Mutating an antibody Fv against a bacterial translation elongation factor-like protein

The target is a bacterial translation elongation factor-like protein, whose residues are written without a prefix: MAQKTLGQVTHYYDHVGVAVIKLSKGASLKKGDKVQIKGHTTDFSQNVGSLQVDHKDVESVKASDDFGMKVDQKVREGDQILTAA

The starting binder has heavy (H:) and light (L:) chains, each numbered sequentially: VH: QITLKESGPTLVKPTQTLTLTCTFSGFSLTTGFQVVSWIRQPPGKALEWLASILSDGDKLNNPSLKSRLTVTKDTSKNQVVLTMTNMDPVDTATYYCARLLFIGAIFVGFGVWGQGTLVTVSS VL: DIQMTQSPSSLSTSVGDRVTITCRASQGIYSDLAWYQQKPGKAPKLLIYAASRLHSGVASRFSGSGSGTDFTFTISSLQPEDVATYFCQQLLSRPLTFGQGTKLEIK

Predicted structure:
């Protein structure tokens, strides 16, 4: 199955392991989704756990949201968020 | 209203283990994305970050002190506990717990601090 | 580790003067920088976040600017209650590190 690009990492706070993500137009994420995060030095999959918009927990996010996501491994600006198989 | 308060001994002898408790209210370390940190300040000197504990259970220690530090939480009591082994006079400092604040996807800084507790290490 | 170096280490000036304090990171930290005020015997108080954004309830005479490695904190018109130590902190990477502080006094 061809993977779709959901978005990309725009920033990473390594002291707490949180990525800032910008979703592609029309994309969304919700708690429990499985995603792959992939770039030149990055390639791993994880479940979407905690999502936060404006310091509140939310169940889902869409392209208009400014949000952070806890990531299982270090990521870099420009890494892509992909649908997982 | 969010508050934090440090408690524990104010005088310890060299080589002893220090145990400090941060009791907080107005938020929980069980849900959401929350971070409580321990930070110390020797008299007249810069602040030094010691450790953080996250609501998901992740623990982060300052690498320079990693072997001496343990941080744990008791979410039923709204407490975070710092344990620091092998205390030395250079560890004399005011010890704070603080809550890391973020707005949207931006980590803001330590927005709420406890009052601090001075710990003196002396024989 | 990312070192934060402030300048000056102390400063004495008059009420109404403009105050400028600088902070330099040893490597790029984007805009992941906060400024704090600390009065004797008190815990620090957050003033500025994300290098330039004013924290809630903080007086508008306080401001910050910069990105990358070079950052500036400004008090546009010094007030008596601004006597304190001011310091920066990077929030990008572990270990979190603070500047050594700038002690501000009124002559």
């Amino acid at each position: 199955m061809a993977q779709k690009t959901l978005g990309q990492v725009t920033h990473y706070y390594d002291h707490v392991g949180v990525a800032v993500i910008k979703l592609s137009k029309g994309a969304s994420l919700k708690k429990g989704d499985k995603v792959q995060i992939k770039g030149h030095t990055t390639d791993f999959s994880q479940n979407v756990g905690s999502l936060q918009v404006d310091h509140k927990d939310v169940e889902s996010v869409k392209a208009s949201d400014d949000f952070g996501m806890k990531v299982d491994q270090k990521v870099r600006e420009g890494d892509q968020i992909l649908t997982a198989a | 209203q969010i508050t934090l308060k440090e408690s524990g001994p104010t005088l310890v002898k060299p080589t002893q283990t220090l145990t400090l408790t941060c009791t907080f209210s107005g938020f929980s370390l069980t849900t959401g994305f929350q971070v409580v940190s321990w930070i110390r300040q020797p008299p007249g000197k810069a602040l030094e970050w010691l450790a953080s504990i996250l609501s998901d259970g992740d623990k982060l220690n300052n690498p320079s002190l990693k072997s001496r530090l343990t941080v744990t939480k008791d979410t039923s009591k709204n407490q975070v506990v710092l344990t620091m082994t092998n205390m030395d006079p250079v560890d004399t400092a005011t010890y704070y717990c603080a809550r890391l604040l973020f707005i949207g996807a931006i980590f803001v800084g330590f927005g709420v601090w406890g009052q601090g507790t001075l710990v003196t290490v002396s024989s | 580790d990312i070192q934060m170096t402030q300048s000056p280490s102390s400063l004495s000036t008059s009420v109404g003067d403009r105050v400028t304090i600088t902070c330099r990171a040893s490597q790029g930290i984007y805009s992941d920088l906060a400024w704090y005020q600390q009065k004797p015997g008190k815990a620090p108080k957050l003033l500025i976040y994300a290098a330039s954004r004013l924290h809630s309830g903080v007086a508008s005479r306080f401001s910050g600017s910069g990105s990358g490695t070079d950052f500036t904190f400004t008090i546009s018109s010094l007030q008596p209650e601004d006597v304190a130590t001011y310091f920066c902190q990077q929030l990008l990477s572990r270990p979190l590190t603070f500047g050594q502080g700038t002690k501000l006094e009124i002559k």

All structures and outcomes here come from computed predictions of the interface, not from measurements.

Trial 1. In CDR-H1, H:F33 rests against V16, V18 and Q52 and makes a backbone hydrogen bond with Q52. After H:F33L, is the binder predicted to bind more or less tightly?

Result: More tightly, so this variant becomes the reference, the design on which trials build until another beats it. Leucine keeps Q52, gives up both valines and adds a backbone hydrogen bond with H55, which also bonds to H:Q34 and H:R99. The smaller side chain may let the loops settle toward H55.

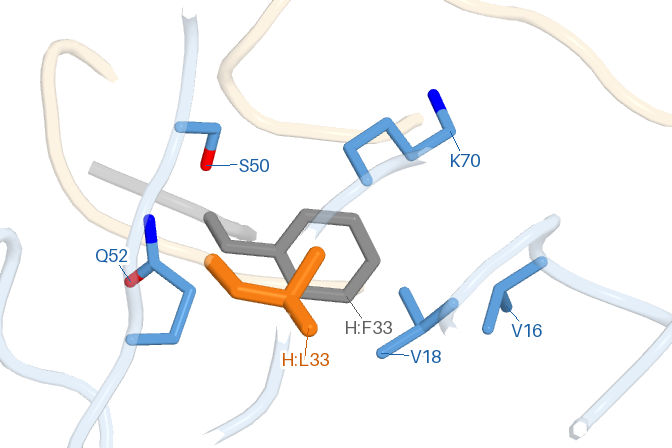
H:F33L is shown with the old side chain gray, the new one orange, and target residues V16, V18, S50, Q52 and K70 blue. Only one of the repeated predictions is pictured each time, with dashes for its possible hydrogen bonds; the text follows the consensus of the predictions, so the two can differ.

Trial 2. H:T31 grazes D57, H:L101 grazes H55, and L:D32 in CDR-L1 lies against H11 and hydrogen-bonds to it. Is H:T31I + H:L101V + L:D32N favourable or unfavourable for binding?

Result: Strongly unfavourable in the prediction. No reliable binding arrangement emerges, so new contacts cannot be read. Removing the charge beside H11 is a plausible cause, but the three mutations are not separated.

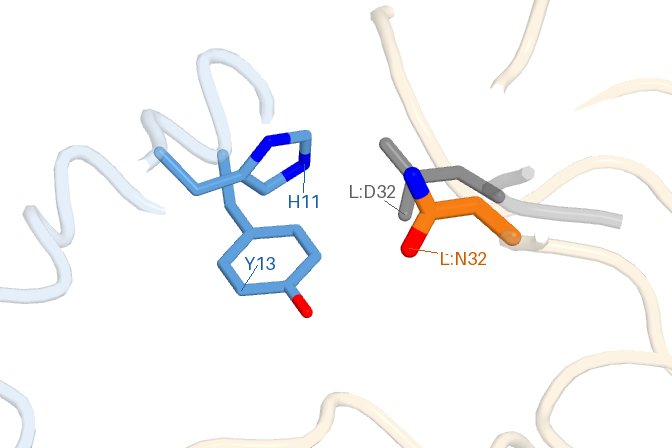
L:D32N is shown with target residues H11 and Y13.

Trial 3. H:F102 in CDR-H3 meets H55 through packing and a backbone hydrogen bond. What is the predicted binding consequence of H:F102L?

Result: None. Leucine keeps both interactions and also touches D54, while H:F107 loses contact with H15. An aromatic ring seems dispensable here, though the reference retains phenylalanine.

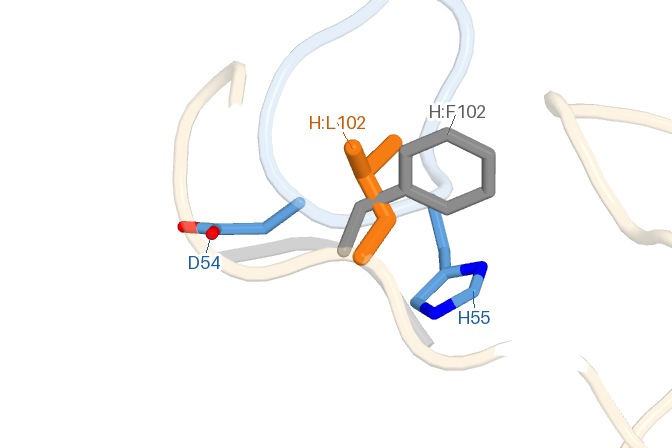
H:F102L is shown with target residues D54 and H55.

Trial 4. With H:F102 still against H55, what does H:F102H do to affinity?

Result: It reduces predicted affinity. Histidine preserves the backbone bond but not the packing, and H:L33 and H:Q34 lose hydrogen bonds to H55. Since leucine is tolerated, the position probably prefers a nonpolar side chain.

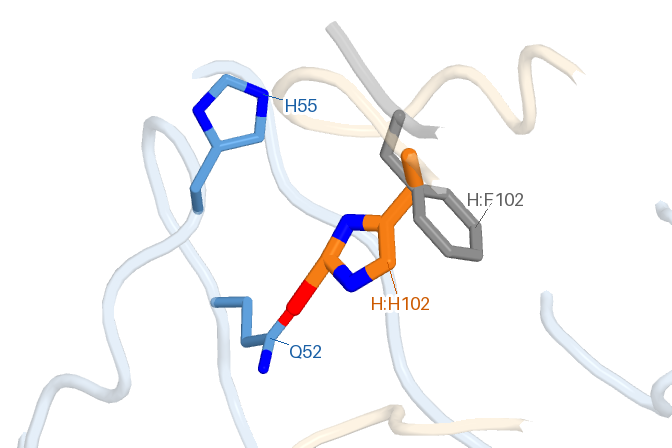
H:F102H is shown with target residues Q52 and H55.

Trial 5. H:T31 and H:I103 lightly brush D57 and D54 respectively, while L:D32 hydrogen-bonds to H11. Does H:T31N + H:I103T + L:D32T tighten or loosen binding?

Result: Modelled binding loosens greatly, and the binder cannot be placed with confidence. Suspicion again falls on the loss of L:D32, but H:T31 also changes both times, so the cause stays open.

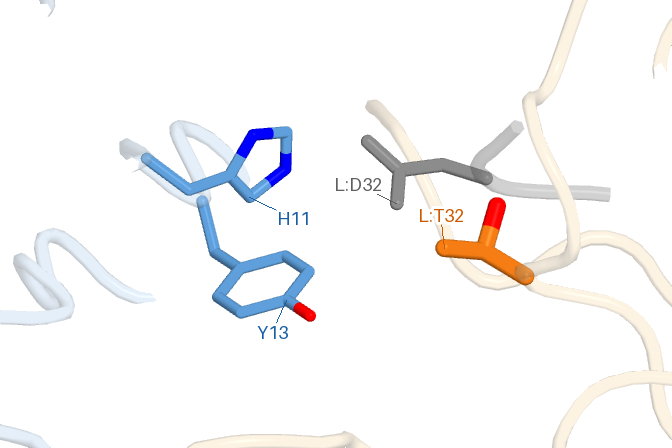
L:D32T is shown with target residues H11 and Y13.

Trial 6. H:V108 in CDR-H3 has no consistent contact with the target. Is H:V108A favourable or unfavourable?

Result: Favourable for predicted binding, and it joins the reference. Alanine has no lasting contact either, but H:T31 now meets D57, H:G32 makes a backbone hydrogen bond with S50, and H:L33 reaches G68, while some CDR-H1 contacts with H55 disappear. The effect looks indirect, perhaps because less bulk lets neighbouring loops shift.

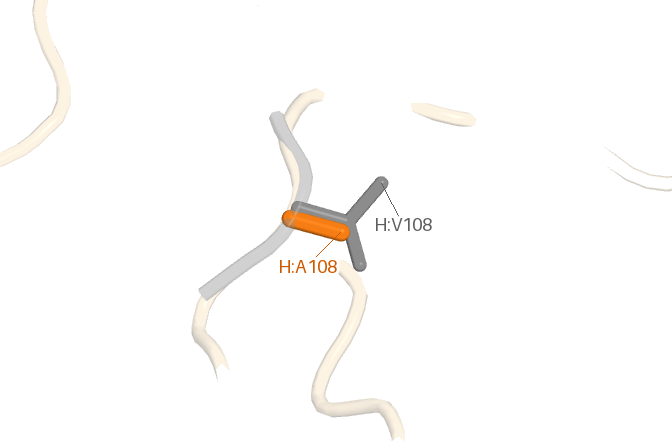
H:V108A is shown with no target residue near enough to draw.

Trial 7. H:F102 now nestles among Q52, D54, F67 and G68, H:I103 skims D54 and H55, and L:D32 hydrogen-bonds to H11 and Y13. Which word describes the predicted effect of H:F102E + H:I103P + L:D32T on binding?

Result: Decline. It is a steep one and leaves no trustworthy complex. Glutamate could repel D54, proline could distort CDR-H3, and threonine could break the light-chain hydrogen bonds, but none can be singled out.

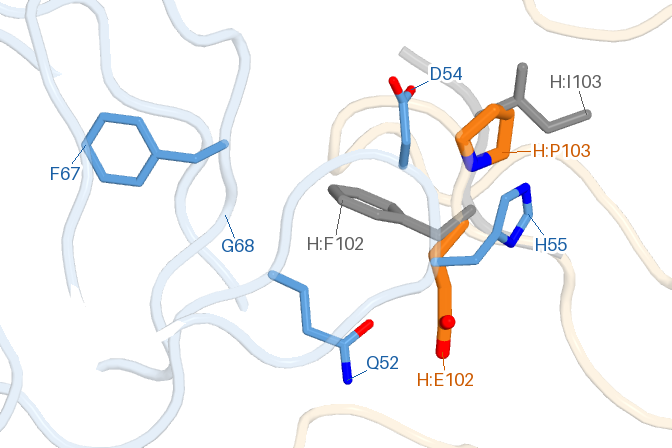
H:F102E + H:I103P is shown with target residues Q52, D54, H55, F67 and G68.

Trial 8. H:Q34 in CDR-H1 hydrogen-bonds to the backbone of H55. How does H:Q34E affect affinity?

Result: It leaves predicted affinity about the same and is not kept. Glutamate also bonds to H55, and L:S93 gains contact with D14. Trading one hydrogen bond for another probably offers little.

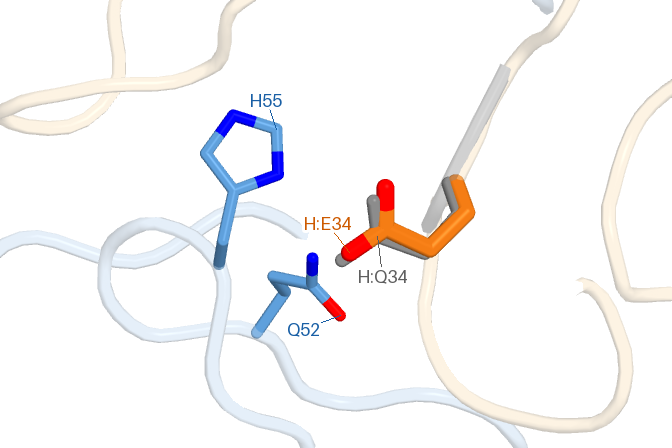
H:Q34E is shown with target residues Q52 and H55.

Trial 9. L:S93 in CDR-L3 only grazes D14 and H15. After L:S93G, is binding expected to be stronger or weaker?

Result: Apparently neither, and the reference stands. Glycine makes the same faint contacts, suggesting that the serine hydroxyl contributes little.

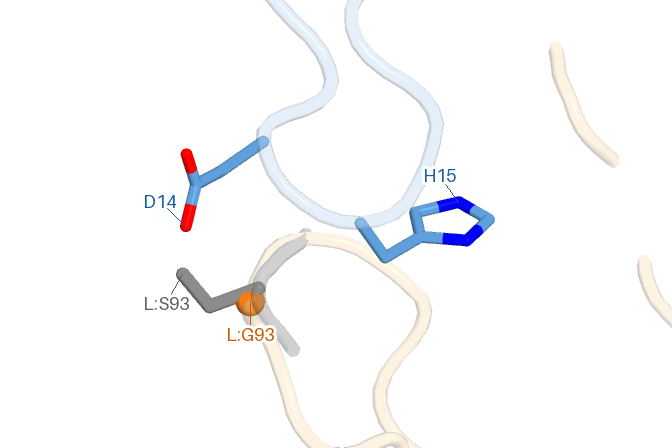
L:S93G is shown with target residues D14 and H15.

Trial 10. H:L54 in CDR-H2 lies against V16 and K70. Does H:L54E favour or disfavour binding?

Result: It strongly disfavours predicted binding, even though glutamate still touches V16 and forms a salt bridge with K70. CDR-H1 regains bonds to H55 but loses contacts with D57, S50 and V18. H:D56 and H:D58 already pair with K70 in the starting design, so a third carboxylate may crowd like charges and be costly to bury beside a valine.

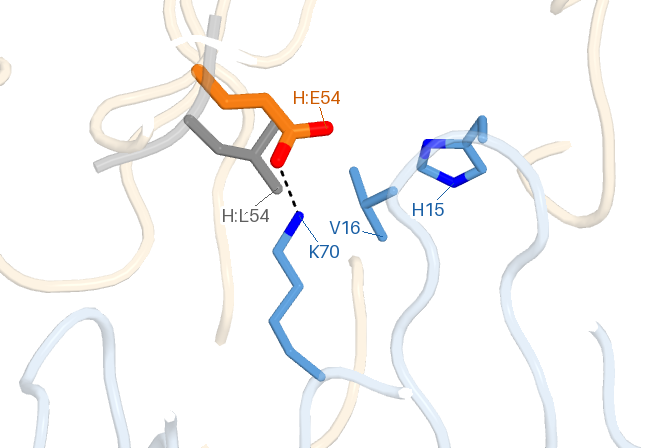
H:L54E is shown with target residues H15, V16 and K70.

Trial 11. H:G104 in CDR-H3 makes a backbone hydrogen bond with D54. What change in modelled binding follows H:G104R?

Result: None. Arginine only brushes D54 and D66, the hydrogen bond goes, and H:F102 leaves D54. A positive charge near two aspartates may offset these losses. The reference keeps glycine.

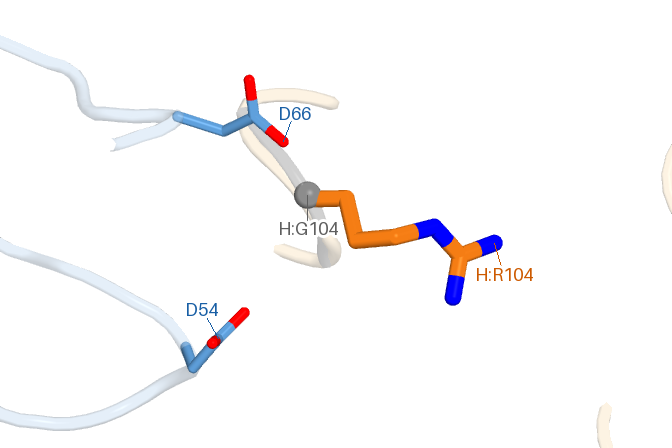
H:G104R is shown with target residues D54 and D66.

Trial 12. L:S93 remains at the fringe of D14 and H15. What does L:S93N do to affinity?

Result: It leaves computed affinity essentially alone, so serine stays. Asparagine is just as peripheral as serine and glycine, which suggests a tolerant position.

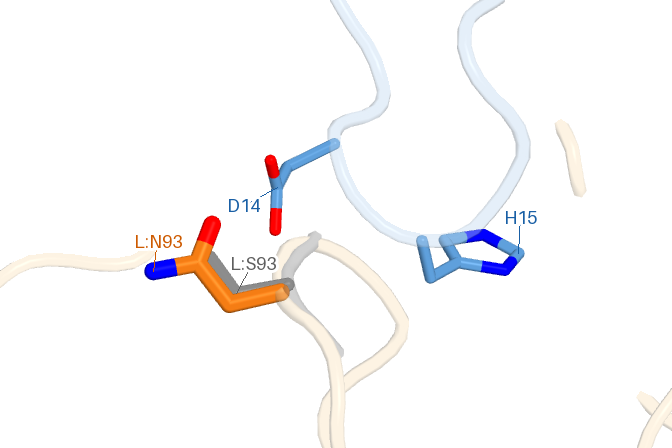
L:S93N is shown with target residues D14 and H15.

Trial 13. H:Q34 bonds to the H55 backbone, H:F102 contacts Q52, D54, H55, F67 and G68, and L:L96 in CDR-L3 leans on H15. Does H:Q34E + H:F102M + L:L96T bind more or less tightly?

Result: More tightly, by prediction, and all three mutations enter the reference. H:E34 merely skims Q52 and H55, H:M102 packs against both, and L:T96 retains H15. H:G104 gains a backbone-to-backbone bond with D54, while a few contacts go, including the bond from L:D32 to Y13. Flexible methionine may help CDR-H3 settle, but only H:Q34E has been tested alone, with no clear effect, so the credit belongs to the combination.

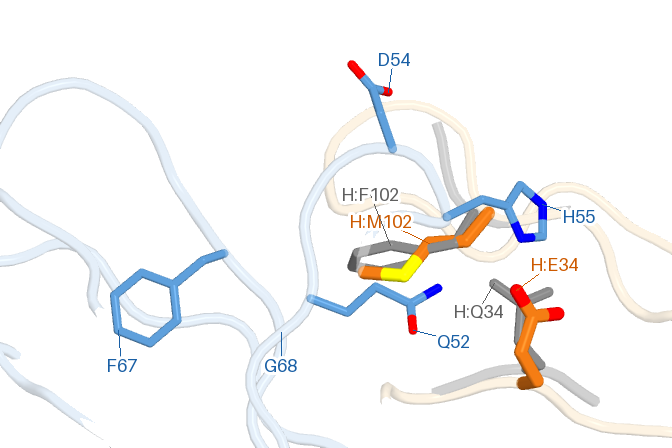
H:Q34E + H:F102M is shown with target residues Q52, D54, H55, F67 and G68.

Trial 14. H:T31 touches D57, L:Y30 in CDR-L1 touches H11, and L:R94 in CDR-L3 has a backbone hydrogen bond with D14. Is H:T31I + L:Y30F + L:R94Q favourable or unfavourable?

Result: Unfavourable for modelled binding. All three contacts survive, and L:Q94 picks up H15 as L:T96 loses it. The contacts do not explain the drop, though losing a hydroxyl near D57 or a positive charge near D14 might contribute.

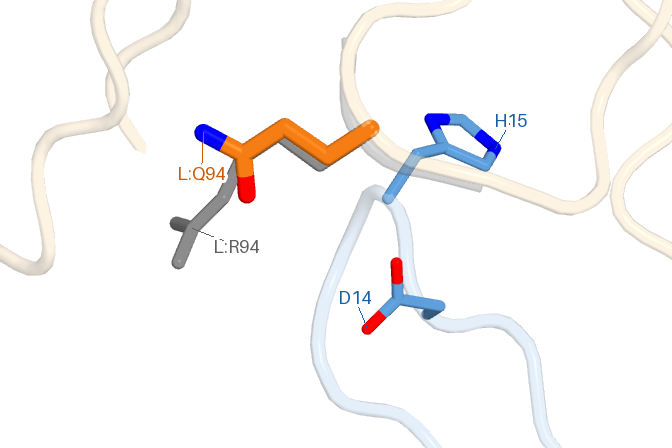
L:R94Q is shown with target residues D14 and H15.

Trial 15. H:G104 bonds through its backbone to D54, L:S93 grazes D14 and H15, and L:T96 rests on H15. Which word sums up the expected effect of H:G104R + L:S93G + L:T96G on binding?

Result: Decline. Arginine trades the D54 bonds for a salt bridge with D66, L:G96 loses H15 as L:R94 gains it, and H:L33 parts from V18, S50 and K70. The first two mutations look neutral alone, which points toward L:T96G, but those trials use an earlier reference.

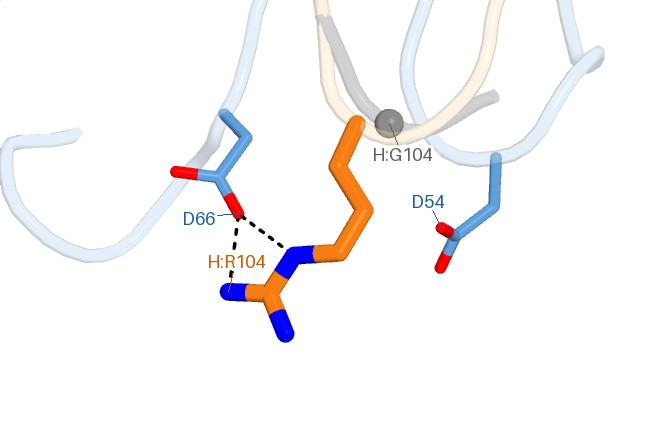
H:G104R is shown with target residues D54 and D66.

Trial 16. L:R94 holds D14 by a backbone hydrogen bond. What happens to affinity with L:R94M?

Result: Predicted affinity hardly moves, and the reference is unchanged. Methionine keeps the bond and adds packing against D14 and H15. The backbone probably matters more here than the side chain's charge.

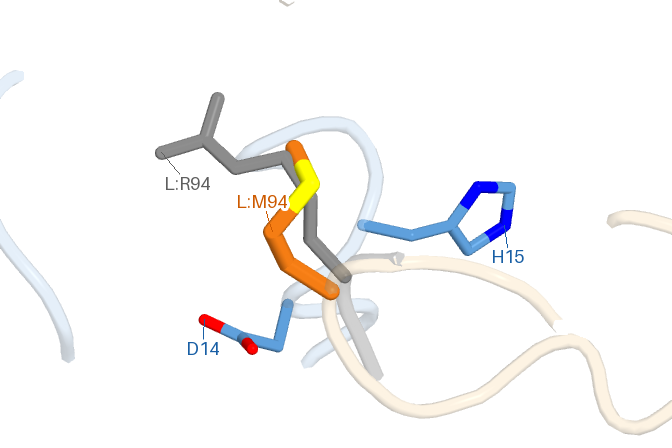
L:R94M is shown with target residues D14 and H15.

Trial 17. H:E34 makes only glancing contact with Q52 and H55. After H:E34R, is binding stronger or weaker?

Result: Stronger in the prediction, making this the reference. Arginine forms a salt bridge with D57, and H:T31 switches from packing against D57 to hydrogen-bonding with it. L:D32 gains packing against Y13, while H:L33 leaves V18 and S50. The long, positive side chain likely exploits a charge that neither glutamine nor glutamate can complement.

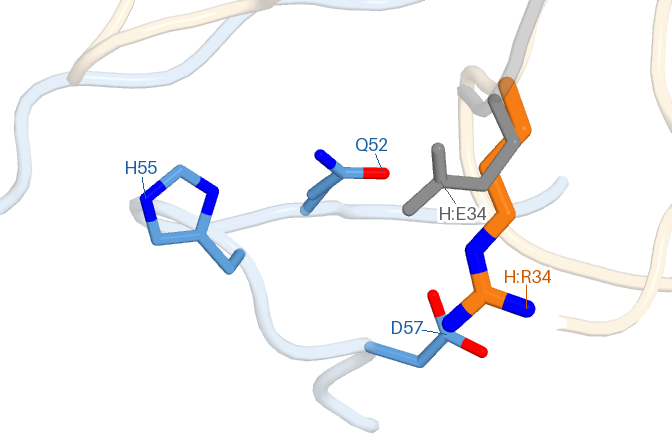
H:E34R is shown with target residues Q52, H55 and D57.

Trial 18. H:F107 in CDR-H3 covers Y13, V16 and V18 and makes a backbone hydrogen bond with Y13. Is H:F107H favourable or unfavourable?

Result: Unfavourable for predicted binding. Histidine keeps those contacts and adds a hydrogen bond to H15. H:V35 reaches V16, and H:L100 and L:L91 engage H15 as L:T96 lets go. These gains presumably fail to repay the cost of burying a polar ring on a hydrophobic patch.

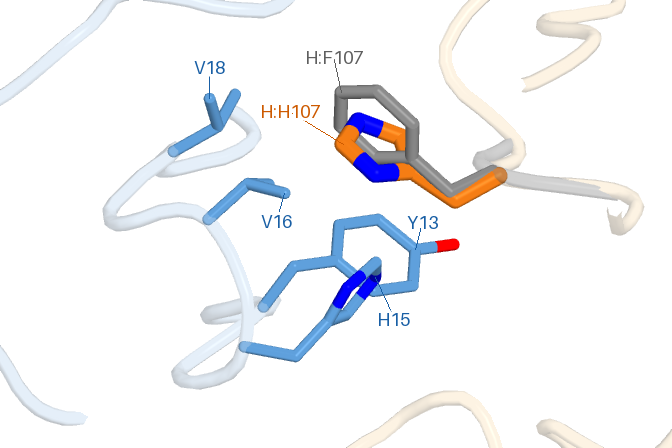
H:F107H is shown with target residues Y13, H15, V16 and V18.

The best design overall comes from trial 17. It carries H:F33L + H:Q34R + H:F102M + H:V108A + L:L96T, has a confidently modelled interface, and is predicted to bind far better than the start: VH: QITLKESGPTLVKPTQTLTLTCTFSGFSLTTGLRVVSWIRQPPGKALEWLASILSDGDKLNNPSLKSRLTVTKDTSKNQVVLTMTNMDPVDTATYYCARLLMIGAIFAGFGVWGQGTLVTVSS VL: DIQMTQSPSSLSTSVGDRVTITCRASQGIYSDLAWYQQKPGKAPKLLIYAASRLHSGVASRFSGSGSGTDFTFTISSLQPEDVATYFCQQLLSRPTTFGQGTKLEIK

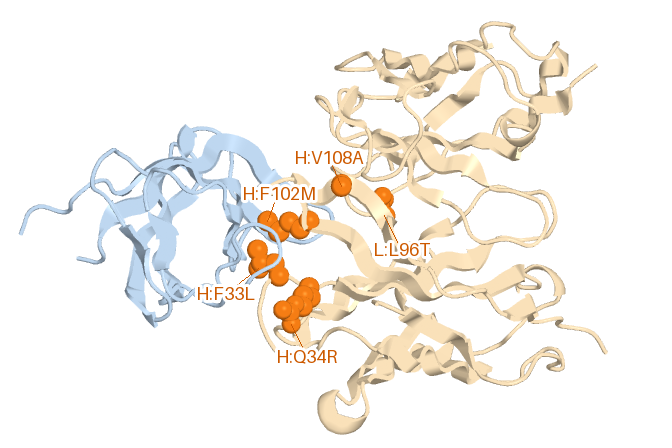
The final complex is shown with the target pale blue, the binder pale orange, and side chains that differ from the start as orange spheres.

Against this target, the predictions favour a hydrophobic centre with complementary charges around it. H:F107 covers Y13, V16 and V18, and small H:A105 fits against V20, D66 and F67. Acidic H:D56 and H:D58 pair with K70 beside nonpolar H:L54, while positive H:R34 and polar H:T31 hold D57. On the light chain, L:Y30 and L:D32 meet H11, and the CDR-L3 backbone bonds to D14 and H15. Leucine is preferred to phenylalanine at H:33 and alanine to valine at H:108. H:102 appears to suit nonpolar residues, whereas L:93 and L:94 tolerate the single mutations tried.

The predictions argue against histidine at H:102 or H:107 and glutamate at H:54, even where a new hydrogen bond or salt bridge appears. Replacing L:D32 or removing the side chain at L:96 also looks risky, although that evidence comes only from combined mutations.